# Reading an Interface Rich in Arginine: a Minibinder Against an Addiction Module Antitoxin

The most distinctive residue of this site was an arginine on a strand in the middle of the target's binding face. In the starting model it was contacted both by acidic side chains and by a large aromatic one. The target was an addiction module antitoxin from Cyanophyceae, and the binder was a small helical protein of 93 residues.

Target sequence: MSYQVNLPKTVQKQLNTLPQELKQRILKTLVQLQEEPRPVNSLQMKGGQGFRLRIGDYRVLYDIDDGNKIVNLRRIGHRREIYRDL

Starting binder sequence: SEKEKIREFRRSLANDKNLEKVLEEAAAAESKEEAQEIMRKFADRKHKELGITLSEKSFERAREIAVWILDDFVDGLKKGDPNALKDALEELQ

Here is the predicted structure of the unmutated complex.
């Protein structure tokens, strides 16, 4: 059964600030997470719950709930800003 | 606050005179796991030197974010990005 990708309102706002072409690239990748939530371009935090997905100069931070098959997006942003206040 | 202590810790990594050498050593590592461990050891030493009163969970999270930044640095070097080091320093801060 495929994973459900959950986009909270804050993440939707971050996505909506991006140029349309980049937004579509990111959306396509998020759809792919439904079938494979741990793609090769994602790195898991050791001992933690966080994942960081690389798309060009952008990063997507997310968590996986395998029990409920949910991918919870946490943050989308440029690599230079994505790690601030973490 | 805990967030302010995390920022202090990350700035201490970014301003450490040995950071560039550590990043170069990690980039030369034979595997991703070895590279990540080099960065973790550096973060562990810095934390011990500073004596910052972070919870174990907060420190481990901050250390692992530094590992994510290292991964970005190594990827940048493989792609020939001339800004790889500059970006890593900015991402830490």
């Amino acid at each position: 059964m495929s994973y459900q990708v959950n986009l909270p309102k804050t993440v939707q706002k971050q996505l909506n600030t991006l140029p349309q072409e980049l937004k579509q690239r990111i959306l396509k990748t998020l759809v792919q997470l439904q079938e494979e939530p741990r793609p090769v371009n994602s790195l898991q935090m050791k001992g933690g719950q966080g994942f960081r997905l690389r798309i060009g100069d952008y990063r997507v931070l997310y968590d996986i709930d395998d029990g409920n098959k949910i991918v919870n997006l946490r943050r989308i942003g440029h690599r230079r800003e994505i790690y601030r206040d973490l | 606050s805990e967030k302010e202590k995390i920022r202090e810790f990350r700035r201490s990594l970014a301003n450490d005179k040995n950071l560039e050498k550590v990043l170069e050593e990690a980039a030369a590592a034979e595997s991703k796991e070895e590279a990540q461990e080099i960065m973790r050891k550096f973060a562990d030493r810095k934390h011990k030197e500073l004596g910052i009163t972070l919870s174990e969970k907060s420190f481990e999270r901050a250390r692992e974010i530094a590992v994510w930044i290292l991964d970005d640095f190594v990827d940048g070097l493989k792609k020939g990005d001339p800004n790889a080091l500059k970006d890593a320093l900015e991402e830490l801060q």

That arginine was the target's R52. Its strand neighbours R54 and R59 added more positive charge, while L43, M45, Y83 and L86 offered greasy or aromatic surface. On the binder, helix 4 supplied W68 and the acids D71, D72 and D75, and helices 1, 3 and 5 worked around the edges. Both the structures and the outcomes below came from a prediction model, not from measurement, and real binding may differ.

Each mutant was built on the best design so far and compared with it. Before reading past each heading, try to guess the result.

## 1. Q36L, I69W and E91D

With Q36L, I69W and E91D together, the binder was predicted to hold the target far less firmly, so the starting design remained the best design so far. Before the change, the binder's Q36 (helix 3) only just reached the target's L43, I69 (helix 4) lay against Y83, and E91 (helix 5) paired its charge with R79 while also touching Y83. The mutant gave no trustworthy bound structure, so its new contacts could not be read, and the blame could not be divided among the three mutations.

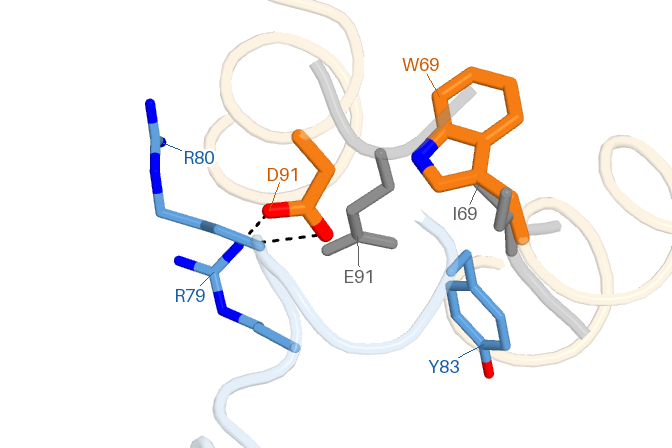
Close-up of E91D and I69W with target residues R79, R80 and Y83; the old side chains are gray, the new ones orange and the target's residues blue. Here and below, any dashes link polar atoms that lie close in one sampled model; the text follows the consensus of the predictions, so the two can differ.

## 2. Q36L

The predicted change in binding for Q36L alone was an increase, a plain one, and the mutant became the best design so far. On helix 3, Q36 had scarcely met the target's L43; L36 packed against it. A likely reason is that a nonpolar side chain suits a leucine better than a polar amide does. The gain came despite losses nearby: W68's side chain gave up its hydrogen bond to the backbone of L43, and D75 its salt bridge with R54. Since Q36L did well alone, the first mutant's failure must have involved I69W, E91D or both.

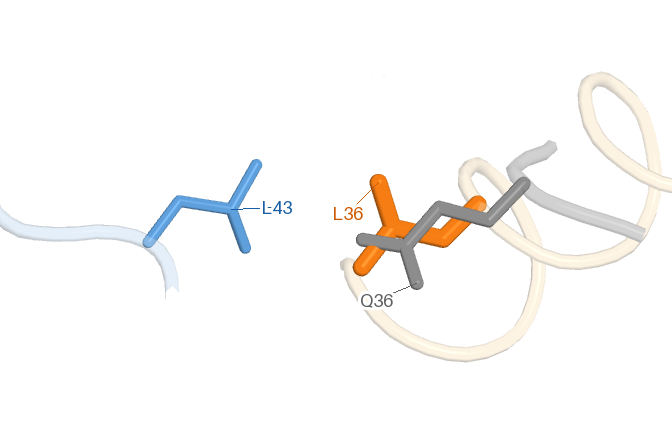
Close-up of Q36L with target residue L43.

## 3. E37D and D75N

Per the model, binding after E37D and D75N, relative to the best design so far, moved neither up nor down to any real degree. The L36 design was kept. E37 (helix 3) had only grazed the target's K46, and D37 made no lasting contact. On helix 4, D75 had packed on R54, while N75 hardly met it. D75 no longer had a salt bridge to lose in this background, which may be why removing its charge cost so little. Elsewhere, W68 regained its hydrogen bond to the backbone of L43, and D71 lost the one its own backbone had made to R54.

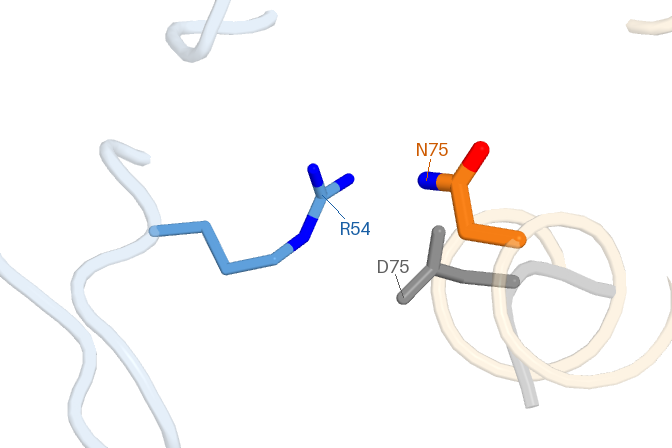
Close-up of D75N with target residue R54.

## 4. D72Y and E90W

With D72Y and E90W, the binder was expected to hold the target far less firmly, and the mutant was dropped. Both mutations replaced an acid with an aromatic residue. D72, on helix 4, had formed salt bridges with three target arginines, R52, R54 and R59, and a hydrogen bond with Y83. E90, on helix 5, had paired with R80. No reliable bound structure emerged. The loss of two negative charges facing arginines probably contributed, though the pair could not be separated.

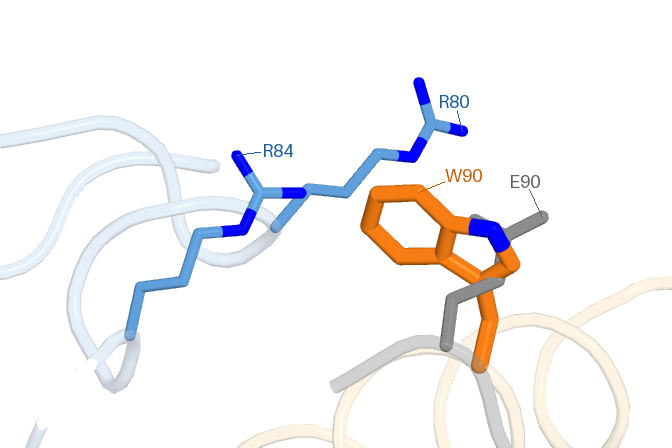
Close-up of E90W, laid onto the earlier design's pose, with target residues R80 and R84.

## 5. R10A, R40Y and I65D

The predicted change in binding for R10A, R40Y and I65D was a large decrease, and the best design so far stood. R10 (helix 1) had used its side chain to hydrogen-bond the backbone of the target's L86. R40 (helix 3) had packed on K46 in spite of their like charges. I65 (helix 4) had covered Y83 and L86. The model offered no dependable pose for the mutant. Placing a charged aspartate against the nonpolar L86 was a plausible part of the problem, but three mutations had come at once.

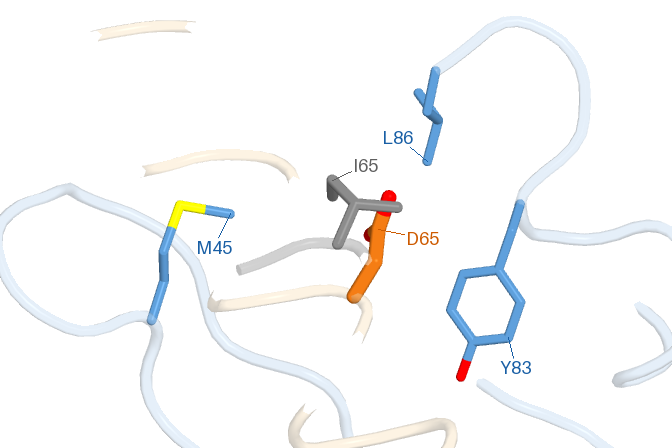
Close-up of I65D, laid onto the earlier design's pose, with target residues M45, Y83 and L86.

## 6. E37L, I65M and D71Y

Per the model, binding after E37L, I65M and D71Y, relative to the best design so far, moved sharply downward. Nothing was carried forward. E37 had made only slight contact with K46, and I65 had packed on Y83 and L86. D71, on helix 4, had done much more: it touched L43, formed salt bridges with R52 and R54, and hydrogen-bonded R54 through its backbone. The bound pose could not be trusted. Losing D71's charge beside two arginines may have hurt, but this mutant could not isolate it.

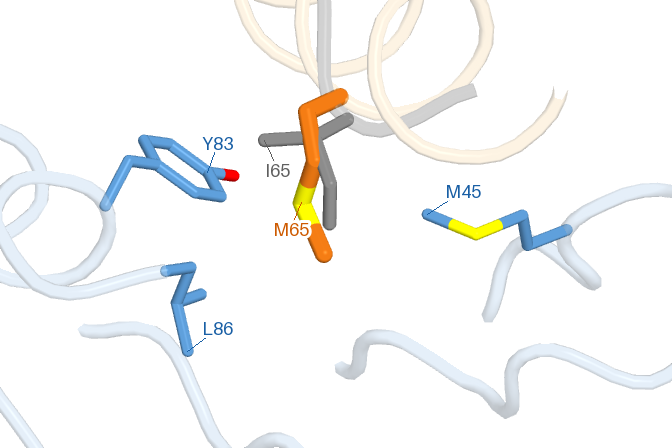
Close-up of I65M with target residues M45, Y83 and L86.

## 7. W68V and D71M

With W68V and D71M, the binder was predicted to hold the target about as firmly as before, so the best design so far did not change. On paper the losses looked serious. W68 had spread over L43, M45, G50, F51, R52, L61 and Y83; V68 kept only L43, M45 and R52, plus its backbone hydrogen bond to R52. M71 still packed on L43 but had no charge to offer R52 or R54. There were new contacts: I6 met L86, K32 packed on L43, and E37 formed a salt bridge with K46. These may have compensated, but the contacts do not settle why the result held level.

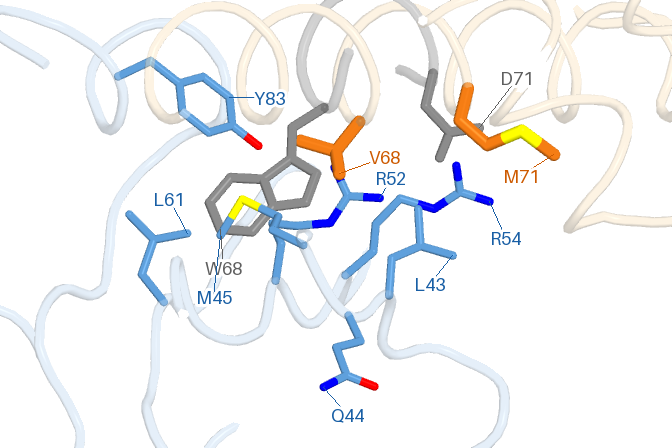
Close-up of W68V and D71M with target residues L43, Q44, M45, R52, R54, L61 and Y83.

## 8. L36S

The predicted change in binding for L36S was a large decrease, and L36 stayed. This was a single mutation, so the result belonged to position 36. L36 had packed on the target's L43; S36 made no steady contact with the target at all. Serine is small and polar, and probably left that leucine uncovered. R61 also lost its packing on M45. D75 recovered its salt bridge with R54, yet that did not rescue the mutant.

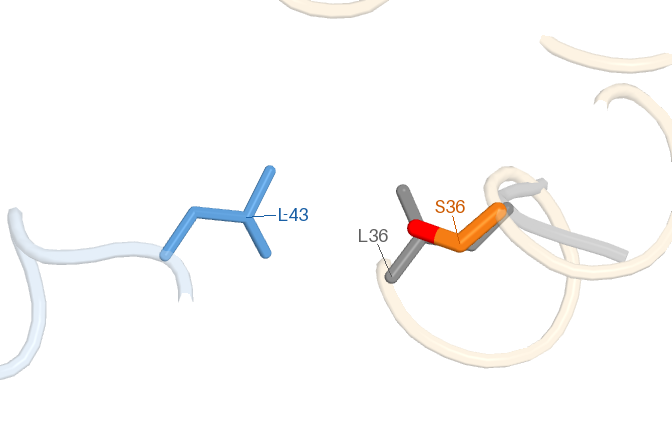
Close-up of L36S with target residue L43.

## 9. D71E and D75E

Per the model, binding after D71E and D75E, relative to the best design so far, moved downward, and both aspartates were kept. Neither mutation changed the charge; each only lengthened the side chain. E71 still packed on L43 and still paired with R52 and R54, but the backbone hydrogen bond to R54 was gone. E75 hardly met R54, where D75 had packed on it. The extra length may have fitted less well here, though the two positions changed together.

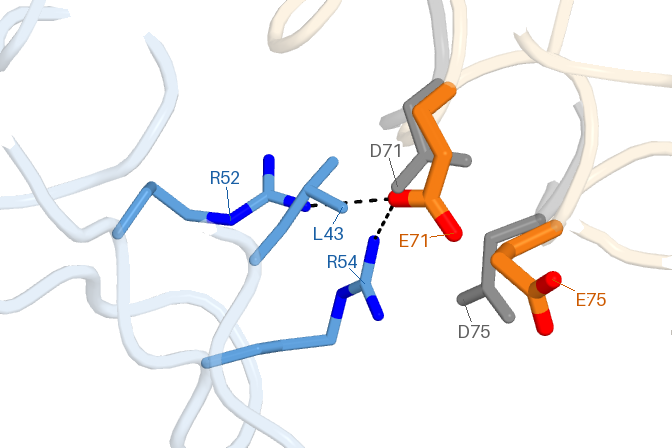
Close-up of D71E and D75E with target residues L43, R52 and R54.

## 10. E64D, I65M and D87A

With E64D, I65M and D87A, the binder was expected to hold the target far less firmly, and the mutant was set aside. E64 (helix 4) had packed on M45 and K46, and its side chain had hydrogen-bonded the backbone of K46. I65 had covered Y83 and L86, and D87 (helix 5) had formed a salt bridge with R80. No convincing bound structure was returned. D87A removed a charge that had faced an arginine, which may have mattered, but the contacts cannot apportion the loss.

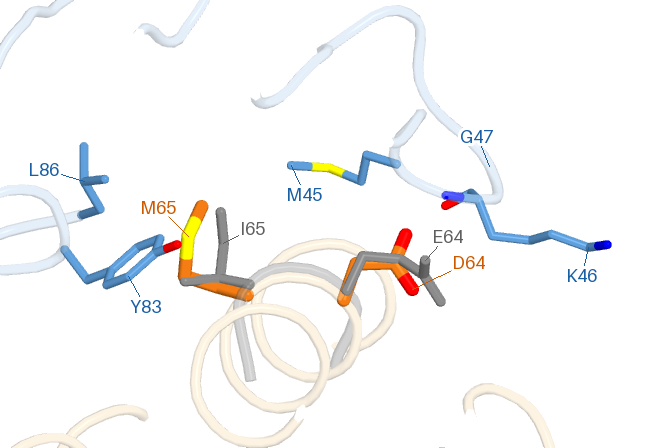
Close-up of E64D and I65M with target residues M45, K46, G47, Y83 and L86.

## 11. L36Y, R61Y and I65V

The predicted change in binding for L36Y, R61Y and I65V was close to none, and the best design so far remained in place. Y36 still packed on L43. Y61 (helix 4) kept R61's contact with M45 and added L86. V65 still covered Y83 and L86. All three new side chains could make nonpolar contact, which probably explains why the greasy patches stayed covered.

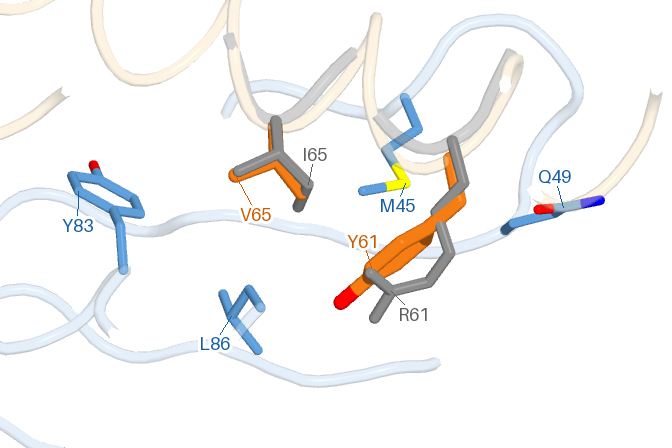
Close-up of I65V and R61Y with target residues M45, Q49, Y83 and L86.

## 12. D44N and E91I

Per the model, binding after D44N and E91I, relative to the best design so far, moved upward by a plain margin. Both mutations were carried forward. Position 44, on helix 3, had no steady target contact before or after. On helix 5, E91 had packed on the target's R79 and paired with its charge; I91 packed on R80 instead. Giving up a salt bridge would not normally suggest a gain, so the contacts leave this result unexplained.

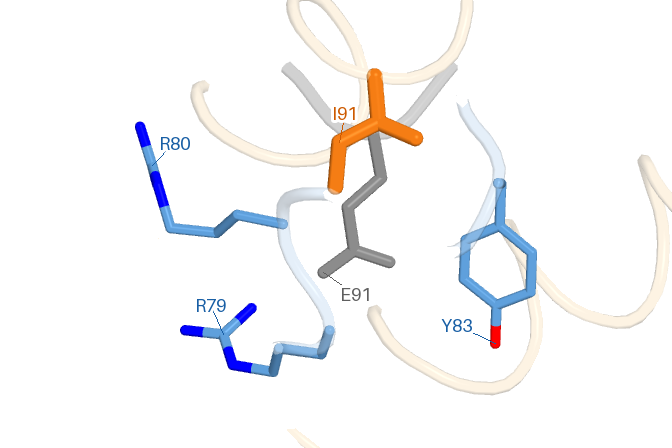
Close-up of E91I with target residues R79, R80 and Y83.

## 13. E8A

With E8A, the binder was predicted to hold the target about as firmly as before, and E8 was retained. Position 8, on helix 1, had no steady contact with the target as glutamate and none as alanine. With nothing at the interface to gain or lose, a level result was unsurprising.

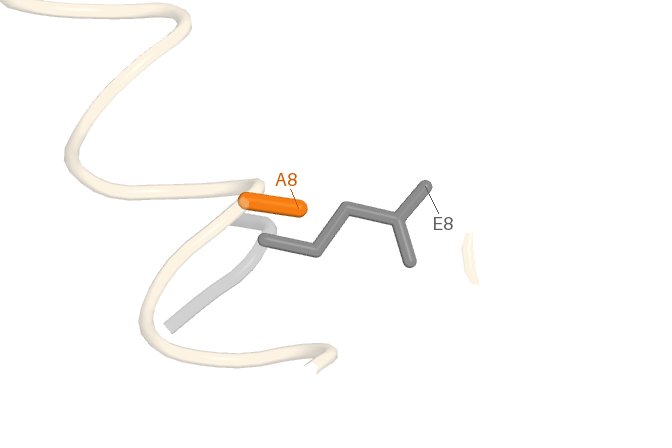
Close-up of E8A, with no target residue close enough to be drawn.

## 14. I6L, E64G and D71S

The predicted change in binding for I6L, E64G and D71S was a decrease, and none of the three was kept. I6 (helix 1) had only brushed L86, and L6 lost even that. G64 gave up E64's packing on K46 and its hydrogen bond to that residue's backbone, leaving slight contact with M45. S71 kept a hydrogen bond to R52 but lost D71's salt bridges with R52 and R54 and its packing on L43. The smaller side chains at 64 and 71 probably had too little to offer, though their shares remained unknown.

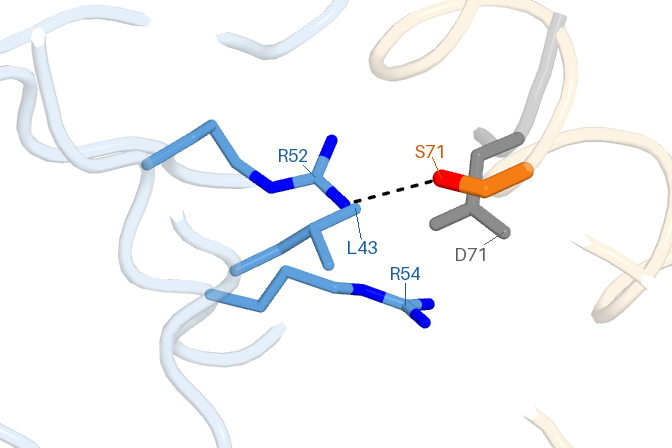
Close-up of D71S with target residues L43, R52 and R54.

## 15. M39F, L77E and A88F

Per the model, binding after M39F, L77E and A88F, relative to the best design so far, moved upward, again by a plain margin. All three mutations were carried forward. None of these positions, on helices 3, 4 and 5, touched the target steadily before or after, and D72 even lost its hydrogen bond with Y83. The contacts therefore do not explain the gain. An effect within the binder itself is possible, but nothing here demonstrates one.

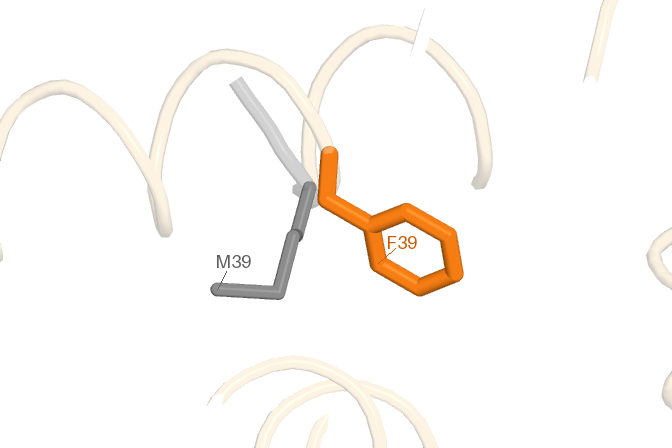
Close-up of M39F, with no target residue close enough to be drawn.

## 16. R10W

With R10W, the binder was predicted to hold the target far less firmly, and R10 was kept. In the best design so far, R10's side chain hydrogen-bonded the backbone of the target's Y83. W10 made no steady contact. R61 gained a hydrogen bond to the backbone of L86, but E37 lost its salt bridge with K46, and both R61 and I65 lost their packing on M45. Tryptophan's bulk may have disturbed this edge of the interface.

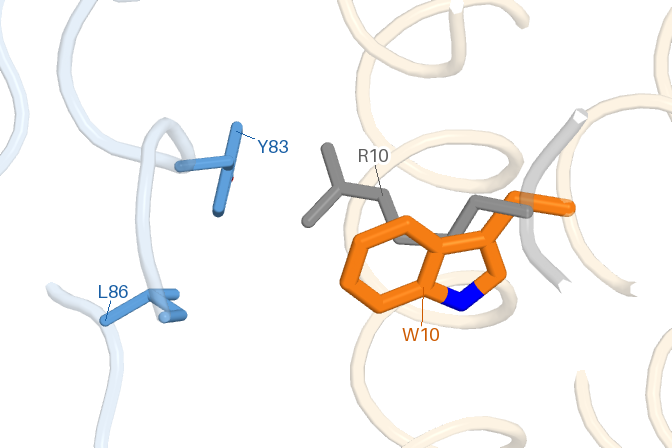
Close-up of R10W with target residues Y83 and L86.

## 17. E37V, E64V and I91L

The predicted change in binding for E37V, E64V and I91L was a large decrease, and the best design so far was unchanged. E37 had formed a salt bridge with K46, and V37 made no steady contact. V64 kept E64's packing on M45 but lost K46, including the hydrogen bond to its backbone. L91 still packed on R80 but no longer on Y83. Two acids near a lysine had become nonpolar, a likely part of the loss. L36, R61 and I65 also lost packing.

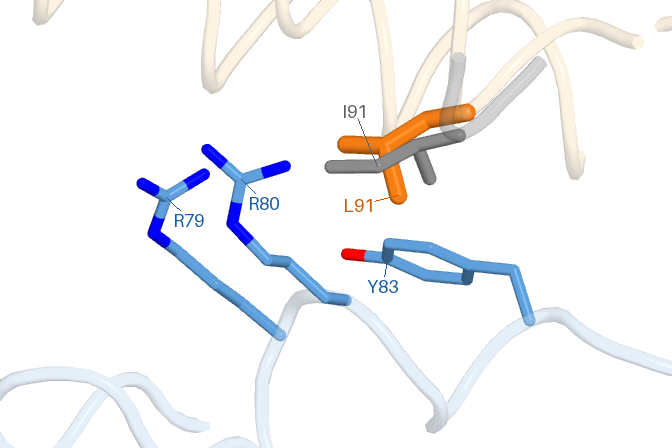
Close-up of I91L with target residues R79, R80 and Y83.

## 18. D71W and D72W

Per the model, binding after D71W and D72W, relative to the best design so far, moved far downward, and both aspartates stayed. D71 had packed on L43 and paired with R52 and R54; D72 had paired with R52, R54 and R59. The mutant gave no pose worth interpreting. Swapping two adjacent negative charges for bulky, uncharged rings probably suited the arginines poorly.

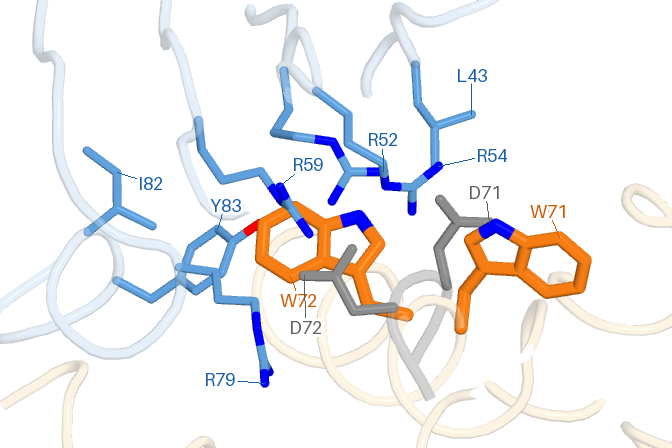
Close-up of D72W and D71W, laid onto the earlier design's pose, with target residues L43, R52, R54, R59, R79, I82 and Y83.

## The final design

The best design overall was the mutant from trial 15. It carried Q36L, D44N, E91I, M39F, L77E and A88F, and was predicted to bind far better than the starting design, with a confidently modelled interface.

Final binder sequence: SEKEKIREFRRSLANDKNLEKVLEEAAAAESKEEALEIFRKFANRKHKELGITLSEKSFERAREIAVWILDDFVDGEKKGDPNALKDFLEILQ

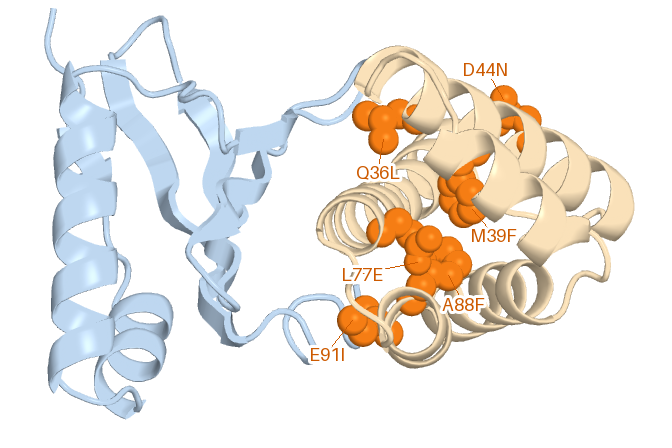
The whole final complex, with the target in pale blue, the binder in pale orange and the side chains that differ from the start as orange spheres.

## What this target wants from a binder

The predictions favored a nonpolar side chain at binder position 36, over the target's L43. This was the clearest lesson: leucine beat glutamine and serine in single mutations, while tyrosine held level alongside two other changes. R10 was also tested alone, and replacing it with tryptophan was costly.

Facing R52, R54 and R59, the predictions favored aspartate at 71 and 72. Aromatic replacements there always came with large predicted losses, though never singly. The rule had limits: D71M held level beside W68V, so neither D71's charge nor W68's full breadth was shown to be indispensable. D75 seemed more tolerant, since asparagine there was nearly neutral in a pair.

At position 65, a nonpolar residue facing Y83 and L86 was the reasonable choice. Valine was tolerated in company, while aspartate and methionine appeared only in failing groups. E64, which held K46, was never replaced without a loss, but always alongside other mutations. Position 91 accepted isoleucine in an improving pair; aspartate and leucine there appeared only in losing trios.

The changes to avoid were small polar residues over L43, tryptophan at position 10, and aromatic residues in place of the acids facing the arginines. Finally, the gain from three positions without steady target contact was a reminder that the visible interface did not account for everything the model rewarded.